The target is N-acetylmuramoyl-L-alanine amidase, an enzyme that cleaves peptide stems from the sugar chains of bacterial cell walls. The sequence used here may cover only one domain.

Target sequence: MPPLNLVLAPLPYEARLQARDPATIDLIVIHCTELPDLATAREYGERVLYPQSGTGNSGHYYIDRDGSVSRYVAPERIAHHTRGYNERSIGIELVNTGRYPNWLDSRHQAMDEAYTPAQIEALQALLAALRAQLPSLRLIAGHEDLDTTQVEASDDPTRQVRRKLDPGPRFPWPQVLDACGLQRLP

The binder is a 65-residue minibinder, starting from this sequence: MRRSLSRLLRFFPRDPADRAALLFFYAATEGDLLAALEELRRFYEERGNDRKAQKALEAMRSLED

Backbone model:
Amino acid sequence: MPPLNLVLAPLPYEARLQARDPATIDLIVIHCTELPDLATAREYGERVLYPQSGTGNSGHYYIDRDGSVSRYVAPERIAHHTRGYNERSIGIELVNTGRYPNWLDSRHQAMDEAYTPAQIEALQALLAALRAQLPSLRLIAGHEDLDTTQVEASDDPTRQVRRKLDPGPRFPWPQVLDACGLQRLP
Amino acid sequence: MRRSLSRLLRFFPRDPADRAALLFFYAATEGDLLAALEELRRFYEERGNDRKAQKALEAMRSLED
């Protein structure tokens, strides 16, 4: 397994995120950014959406198409990435267009972009590192497995689409699960 | 049916990148269109685009009535 090259790039509000005991972390949540590139994902991740806390939405780790890995939020902080699961989990975001720019258009839900081999190799290295660092880690899920919420489609108010579909059908679960040592939820 | 994402998108924003930004904020605010428009207004303001920020504000006002 090639060594993990990790870039520390903390979000401006990282210190305002709620702290947690790392021993409570038992879950990895896999996301895709559903955005065109890492720079765009950074811009949205930096944005303060919750004025009272001074924080926004992001994962902990971001994996670009070339396999480079950045950490935006340390595991000791609770990142806001998956409703109902933030306190117990690490969010890993793979850069991938997903449904961008038509996230909620009922005619554009296919999520056709493949994940690069470099991204999957980097993900496997990151999971191994996180398992070594976080001894309570046991479980892995896709964001889409944990959030089944539907919302009005952007093109037709009489239709519903999934609010979250990441990492989507192109994510290679068999390859990732084979060696990761984590059990997939559900 | 006074407040509808699909009805708004027929008129504003017209630039595809701006529509993408609105849709991102709409998902981030869990389908709260007024909150999403406020985030879009701030997005334009931070980039110095006062004209588009004013249009976002006008869209918010039209949805409140």

The site consists mostly of target loops, including the stretches Arg47 to Pro51, Arg99 to Leu104 and Ala153 to Pro157, together with Tyr44 on a helix and Val151 and Glu152 on a strand. All structures and outcomes here are computed, and none has been checked by experiment. Each variant is compared with the reference, the best design up to that point. The first reference is the starting design, which has no reliably modelled position on the target.

The first variant combines L9F, A20V and E30D and is predicted to improve binding. A defined complex now appears. Phe9, on the binder's first helix, rests against target Ser154, and Val20, on its second helix, meets target Tyr100 and Trp103. In a binder loop, Asp30 forms salt bridges with target Arg83 and Arg163. Added nonpolar surface and a well-placed negative charge could both help, but their shares cannot be separated. All three substitutions are carried forward.

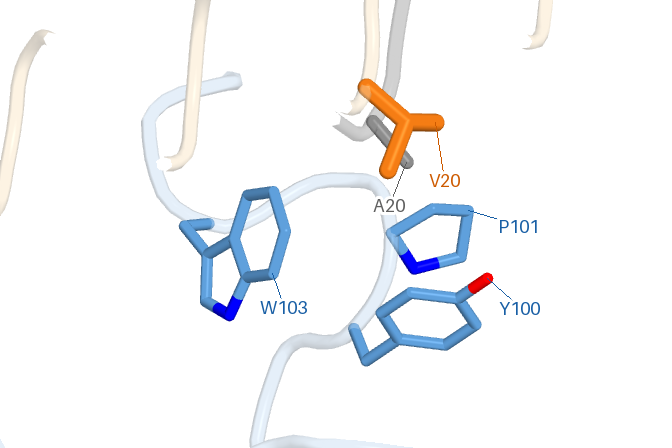
A20V beside target Tyr100, Pro101 and Trp103, with the old side chain in gray, the new one in orange and target residues in blue. Here and below, any dashes link polar atoms that lie close in one sampled model; a bond that most other predictions lack is treated as absent in the text.

With F24Y and A27M, both on the second helix, the design strongly outperforms the reference in silico. Binder Phe24 lay against target Tyr44, and its replacement also reaches Leu35 and Trp103. Binder Ala27 only grazed target Arg163 and Lys164, whereas Met27 lies against Trp103, Leu104 and Arg163 and has a backbone hydrogen bond with the last. On the third helix, binder Glu39 and Arg42 gain contacts with target Arg47 and Val48, respectively. Fuller coverage of the nonpolar patch around Trp103 is a likely explanation, and the pair enters the reference together.

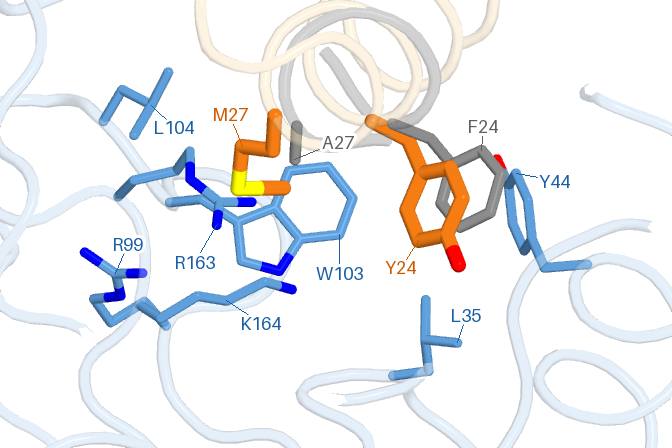
F24Y and A27M among target residues including Leu35, Tyr44, Trp103, Leu104 and Arg163.

D30W with E39A is expected to reduce affinity sharply, and no dependable complex is found. Both substitutions remove a binder carboxylate: Asp30 paired with target Arg83 and Arg163, and Glu39 paired with target Arg47 while touching Leu49. Neither tryptophan nor alanine can form these salt bridges, so either change may be responsible. The reference is unchanged.

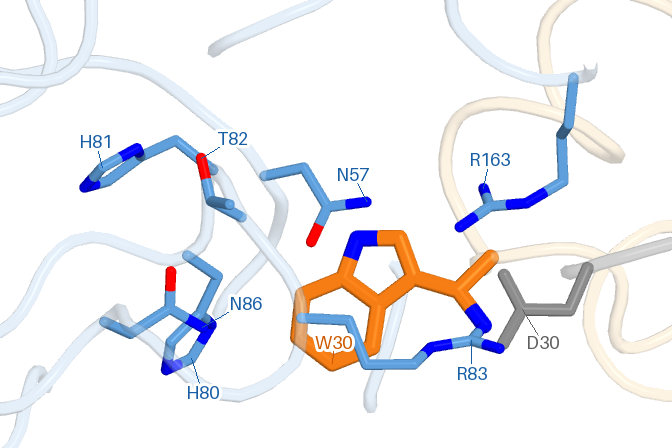
D30W near target His81, Thr82, Arg83 and Arg163.

A variant carrying L23Y, M27L and D30T badly underperforms in silico and has no settled position on the target. In the reference, binder Leu23 and Met27 both cover target Trp103 and Leu104. Tyrosine may crowd that surface, branched leucine may lack methionine's reach, and threonine has no charge to offer the target arginines. The individual effects are unresolved, and none of the three is kept.

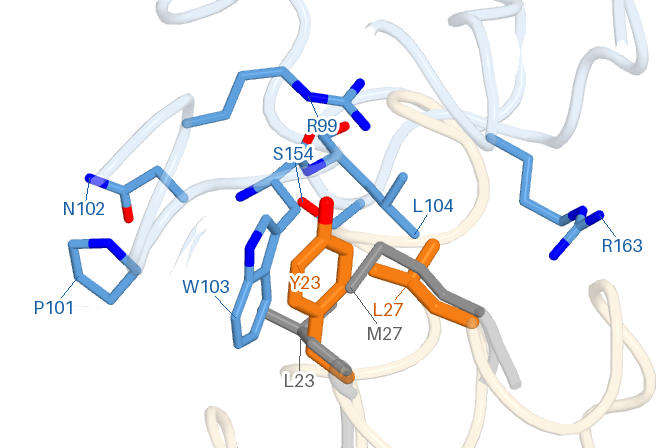
L23Y and M27L near target Trp103, Leu104 and Arg163, with the variant laid onto the earlier design's pose.

D30R alone is predicted to impair binding severely, again leaving no credible complex. It puts a positive side chain where binder Asp30 paired with target Arg83 and Arg163, presumably turning attraction into repulsion. This isolates position 30 as sensitive, and lost charge pairing would also fit the variants with tryptophan and threonine. Asp30 stays.

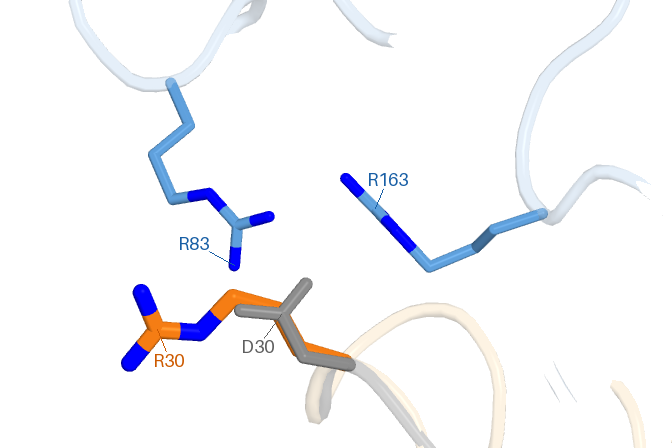
D30R beside target Arg83 and Arg163, with the variant superimposed on the earlier design's pose.

A large drop in affinity is expected for the single substitution Y24A. Binder Tyr24 spanned target Leu35, Tyr44 and Trp103, and with only a methyl group in its place the binder cannot be docked with confidence. The ring appears to be a main support of the interface and is retained.

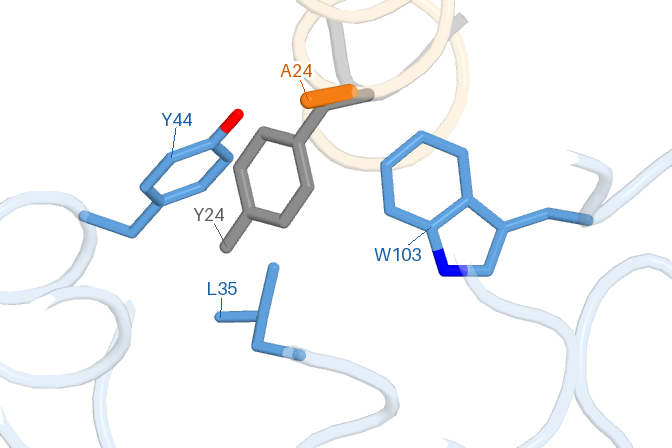
Y24A with target Leu35, Tyr44 and Trp103.

R7Y, on the first helix, underperforms the reference in silico. Neither arginine nor tyrosine makes a lasting contact with the target here, so direct interactions do not explain the result. Elsewhere, binder Ser4 loses its hydrogen bond to target Glu152, and binder Glu39 no longer lies against target Arg47. The effect may be indirect, and Arg7 remains.

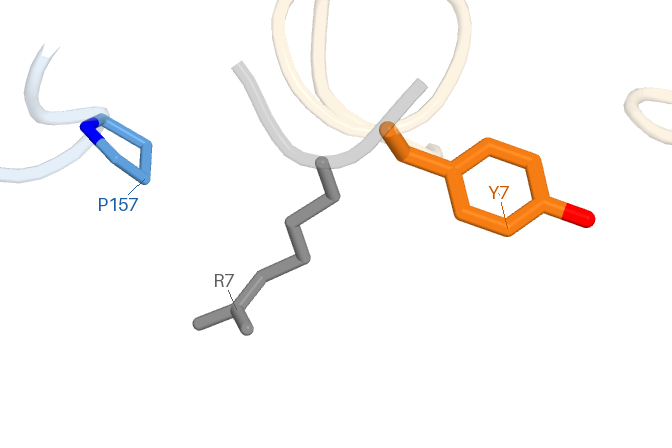
R7Y with target Pro157.

Pairing V20I with Y24R is expected to weaken affinity greatly. Binder Ile20 touches target Pro101 and Trp103, just as valine does in the reference. Binder Arg24 still meets target Tyr44 and Trp103 but gives up Leu35, and the contact between binder Glu39 and target Arg47 disappears. A flexible, charged chain is probably a poor substitute for a ring on this surface, although the isoleucine cannot be cleared of a part. Both are discarded.

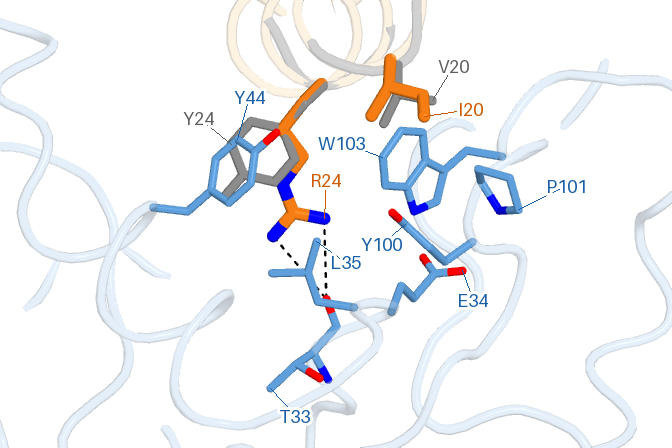
V20I and Y24R among target residues including Leu35, Tyr44, Pro101 and Trp103.

L5F, near the start of the first helix, is expected to enhance affinity. Binder Phe5 keeps leucine's contact with target Ser154 and adds a backbone hydrogen bond with Glu152. Its neighbor Ser6 gains a backbone hydrogen bond with the same glutamate and settles against target Asp156 and Pro157. Since a phenyl ring cannot supply such bonds itself, it probably helps by seating this end of the helix differently. The predicted gain comes despite lost contacts between binder Val20, Tyr24 and Glu39 and target Pro101, Leu35 and Arg47, respectively. This variant becomes the reference.

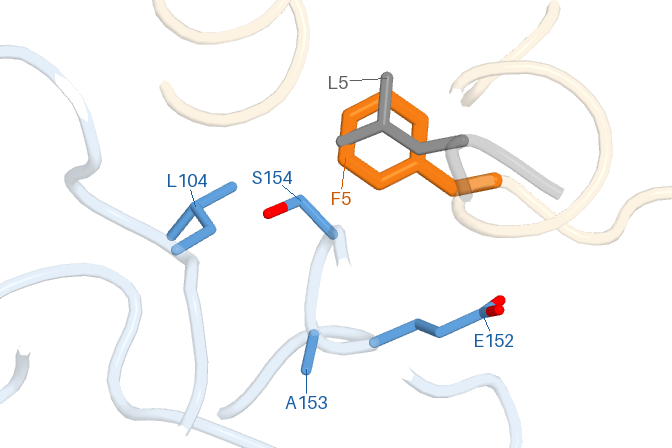
L5F beside target Leu104, Glu152, Ala153 and Ser154.

On the third helix, E39Q and R42W together are predicted to impair binding substantially. Binder Glu39, by now only brushing target Leu49, gives way to a glutamine that rests on it and has a backbone hydrogen bond with Arg47. Position 42 stays at the margin with either side chain. Binder Val20, Tyr24 and Ala28 also gain contacts, but Phe5 and Ser6 lose their backbone bonds with target Glu152, and Ser6 leaves Ser154. Those losses may outweigh the gains, and the pair is dropped.

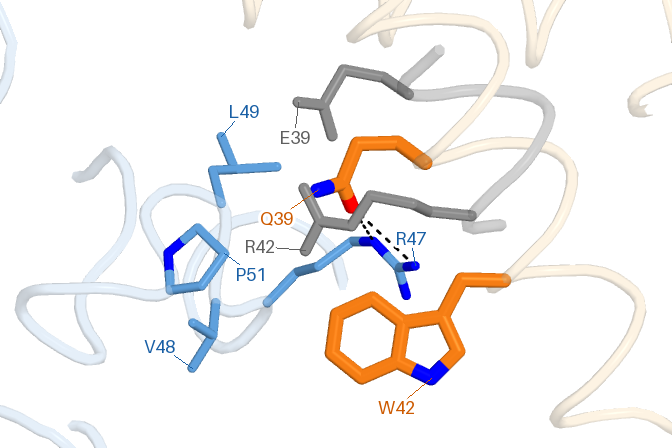
E39Q and R42W near target Arg47, Val48, Leu49 and Pro51.

V20Y underperforms in silico by a wide margin. Binder Val20 sat against target Trp103, but the tyrosine contacts Pro101 instead. Binder Tyr24 also loses Trp103, while binder Phe25 picks up target Leu49. The larger side chain seems to disturb the fit of the second helix against the tryptophan, so valine is kept.

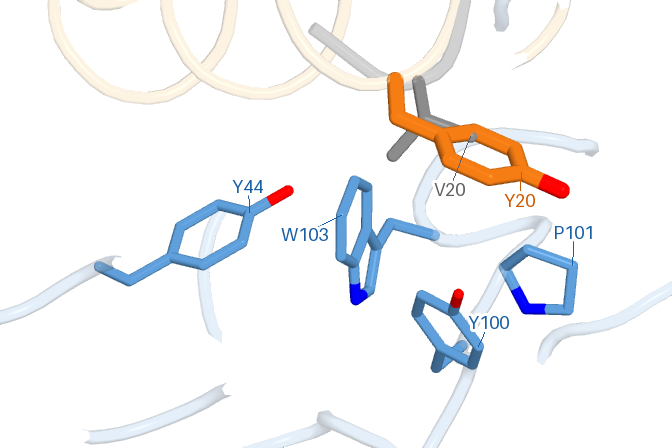
V20Y with target Tyr44, Tyr100, Pro101 and Trp103.

Applied to the reference that now contains Phe5, D30R is once more predicted to impair binding severely. The salt bridges from binder Asp30 to target Arg83 and Arg163 are forfeited, and no reliable complex forms. The added contacts on the first helix apparently cannot offset the charge reversal, and the aspartate stays.

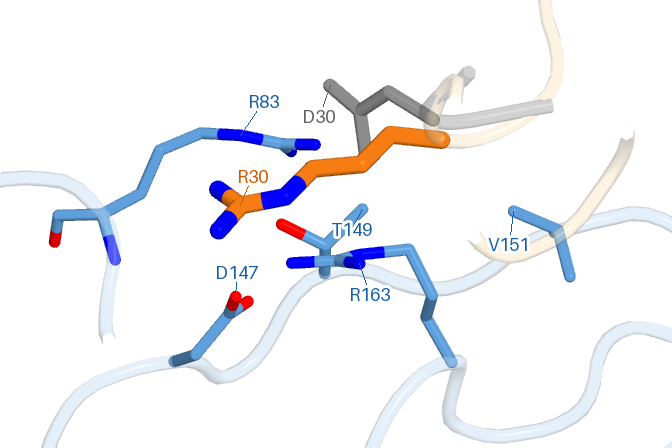
D30R near target Arg83, Val151 and Arg163, with the variant overlaid on the earlier design's pose.

The combination of S6K, G31M and R42F is expected to reduce affinity markedly. Binder Ser6 hydrogen-bonded to target Glu152 and fitted along Ser154 to Pro157, whereas lysine only skims that loop despite its acidic residues. Binder positions 31 and 42 have just glancing contacts before and after. The second helix gains some packing, but binder Ser4 and Phe5 lose their bonds with target Glu152, and Phe9 leaves Ser154. Lysine may be too long for this close fit, though its effect is not isolated. The reference stands.

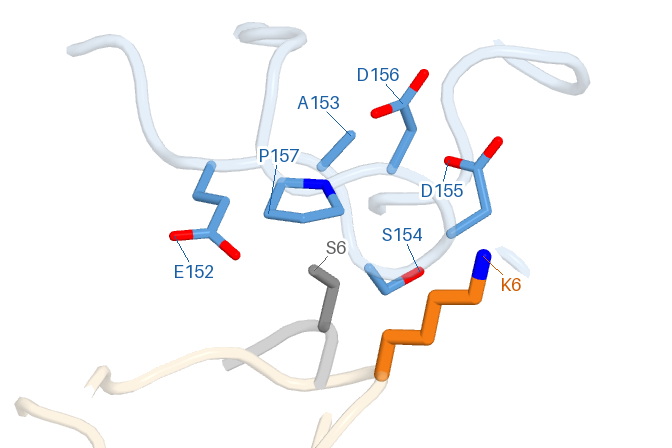
S6K along the target segment from Glu152 to Pro157.

S6F, Y24M and R42F together fall far short of the reference in silico, with no trustworthy placement on the target. Phenylalanine removes the hydroxyl of binder Ser6 and adds bulk beside target Glu152 and the following loop. Methionine removes the binder ring that lay against target Tyr44, Leu49 and Trp103, while binder Arg42 had little contact to lose. The first two changes are plausible causes, but the blame cannot be divided, and all three are set aside.

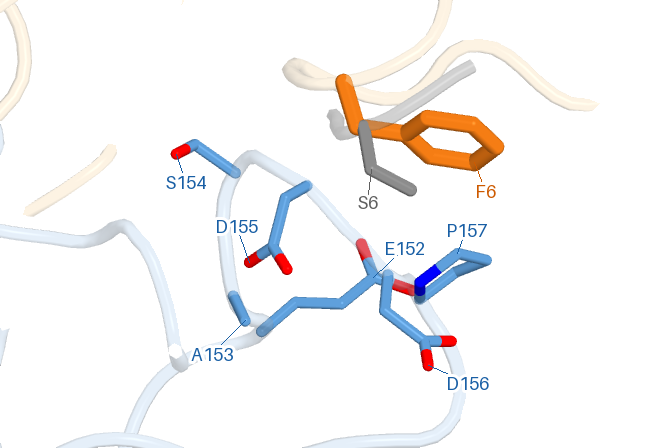
S6F beside target residues Glu152 through Pro157.

For Y24D, the prediction is a major impairment of binding. Binder Asp24 still touches target Tyr44 and Trp103 and even forms a salt bridge with Arg47. It loses target Leu49, however, and binder Phe5 loses its backbone bond with target Glu152. The new charge pair does not appear to repay the loss of a broad ring, which agrees with the variants carrying alanine, arginine and methionine here. Tyr24 is retained.

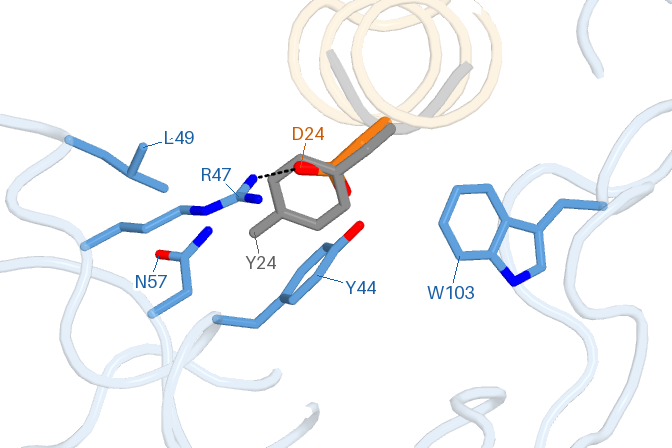
Y24D among target Tyr44, Arg47, Leu49, Asn57 and Trp103.

The best design overall is the L5F variant, which also carries L9F, A20V, F24Y, A27M and E30D. It has a confidently modelled interface and far outperforms the starting design in silico.

Final sequence: MRRSFSRLFRFFPRDPADRVALLYFYMATDGDLLAALEELRRFYEERGNDRKAQKALEAMRSLED

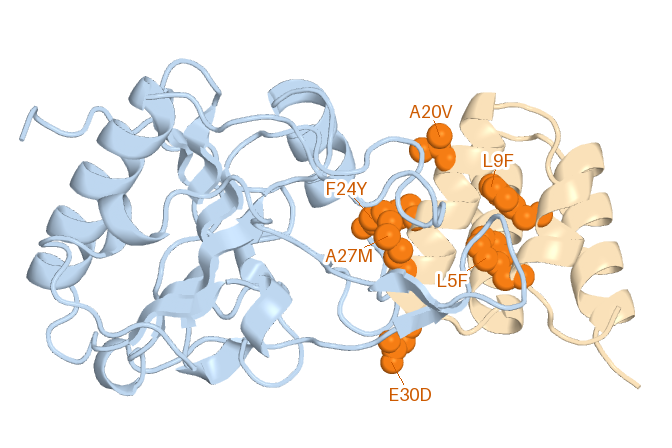
The final complex, with the target in pale blue, the binder in pale orange and side chains that differ from the start as orange spheres.

The predictions favor a binder that covers the nonpolar patch at target Trp103 and Leu104 with one face of a helix. Binder position 24 suits an aromatic ring that also reaches target Tyr44 and Leu49, and position 20 suits a compact side chain such as valine. Leu23, Tyr26 and Met27 complete that face, although none is tested alone. Binder position 30 calls for a negative charge, here aspartate, to meet target Arg83 and Arg163. Along target Glu152 to Pro157, the models favor phenylalanine at binder position 5 and small hydrogen-bonding serines at 4 and 6, with Phe9 also resting on target Ser154.

The clearest things to avoid are a positive charge at binder position 30, a small or charged residue at 24 and a bulky ring at 20. Large residues at position 6 are suspect, though they are seen only in combinations, and Arg7 is better left in place than exchanged for tyrosine. New contacts at the edges are not expected to help when they cost the packing on target Trp103 or the hydrogen bonds to target Glu152.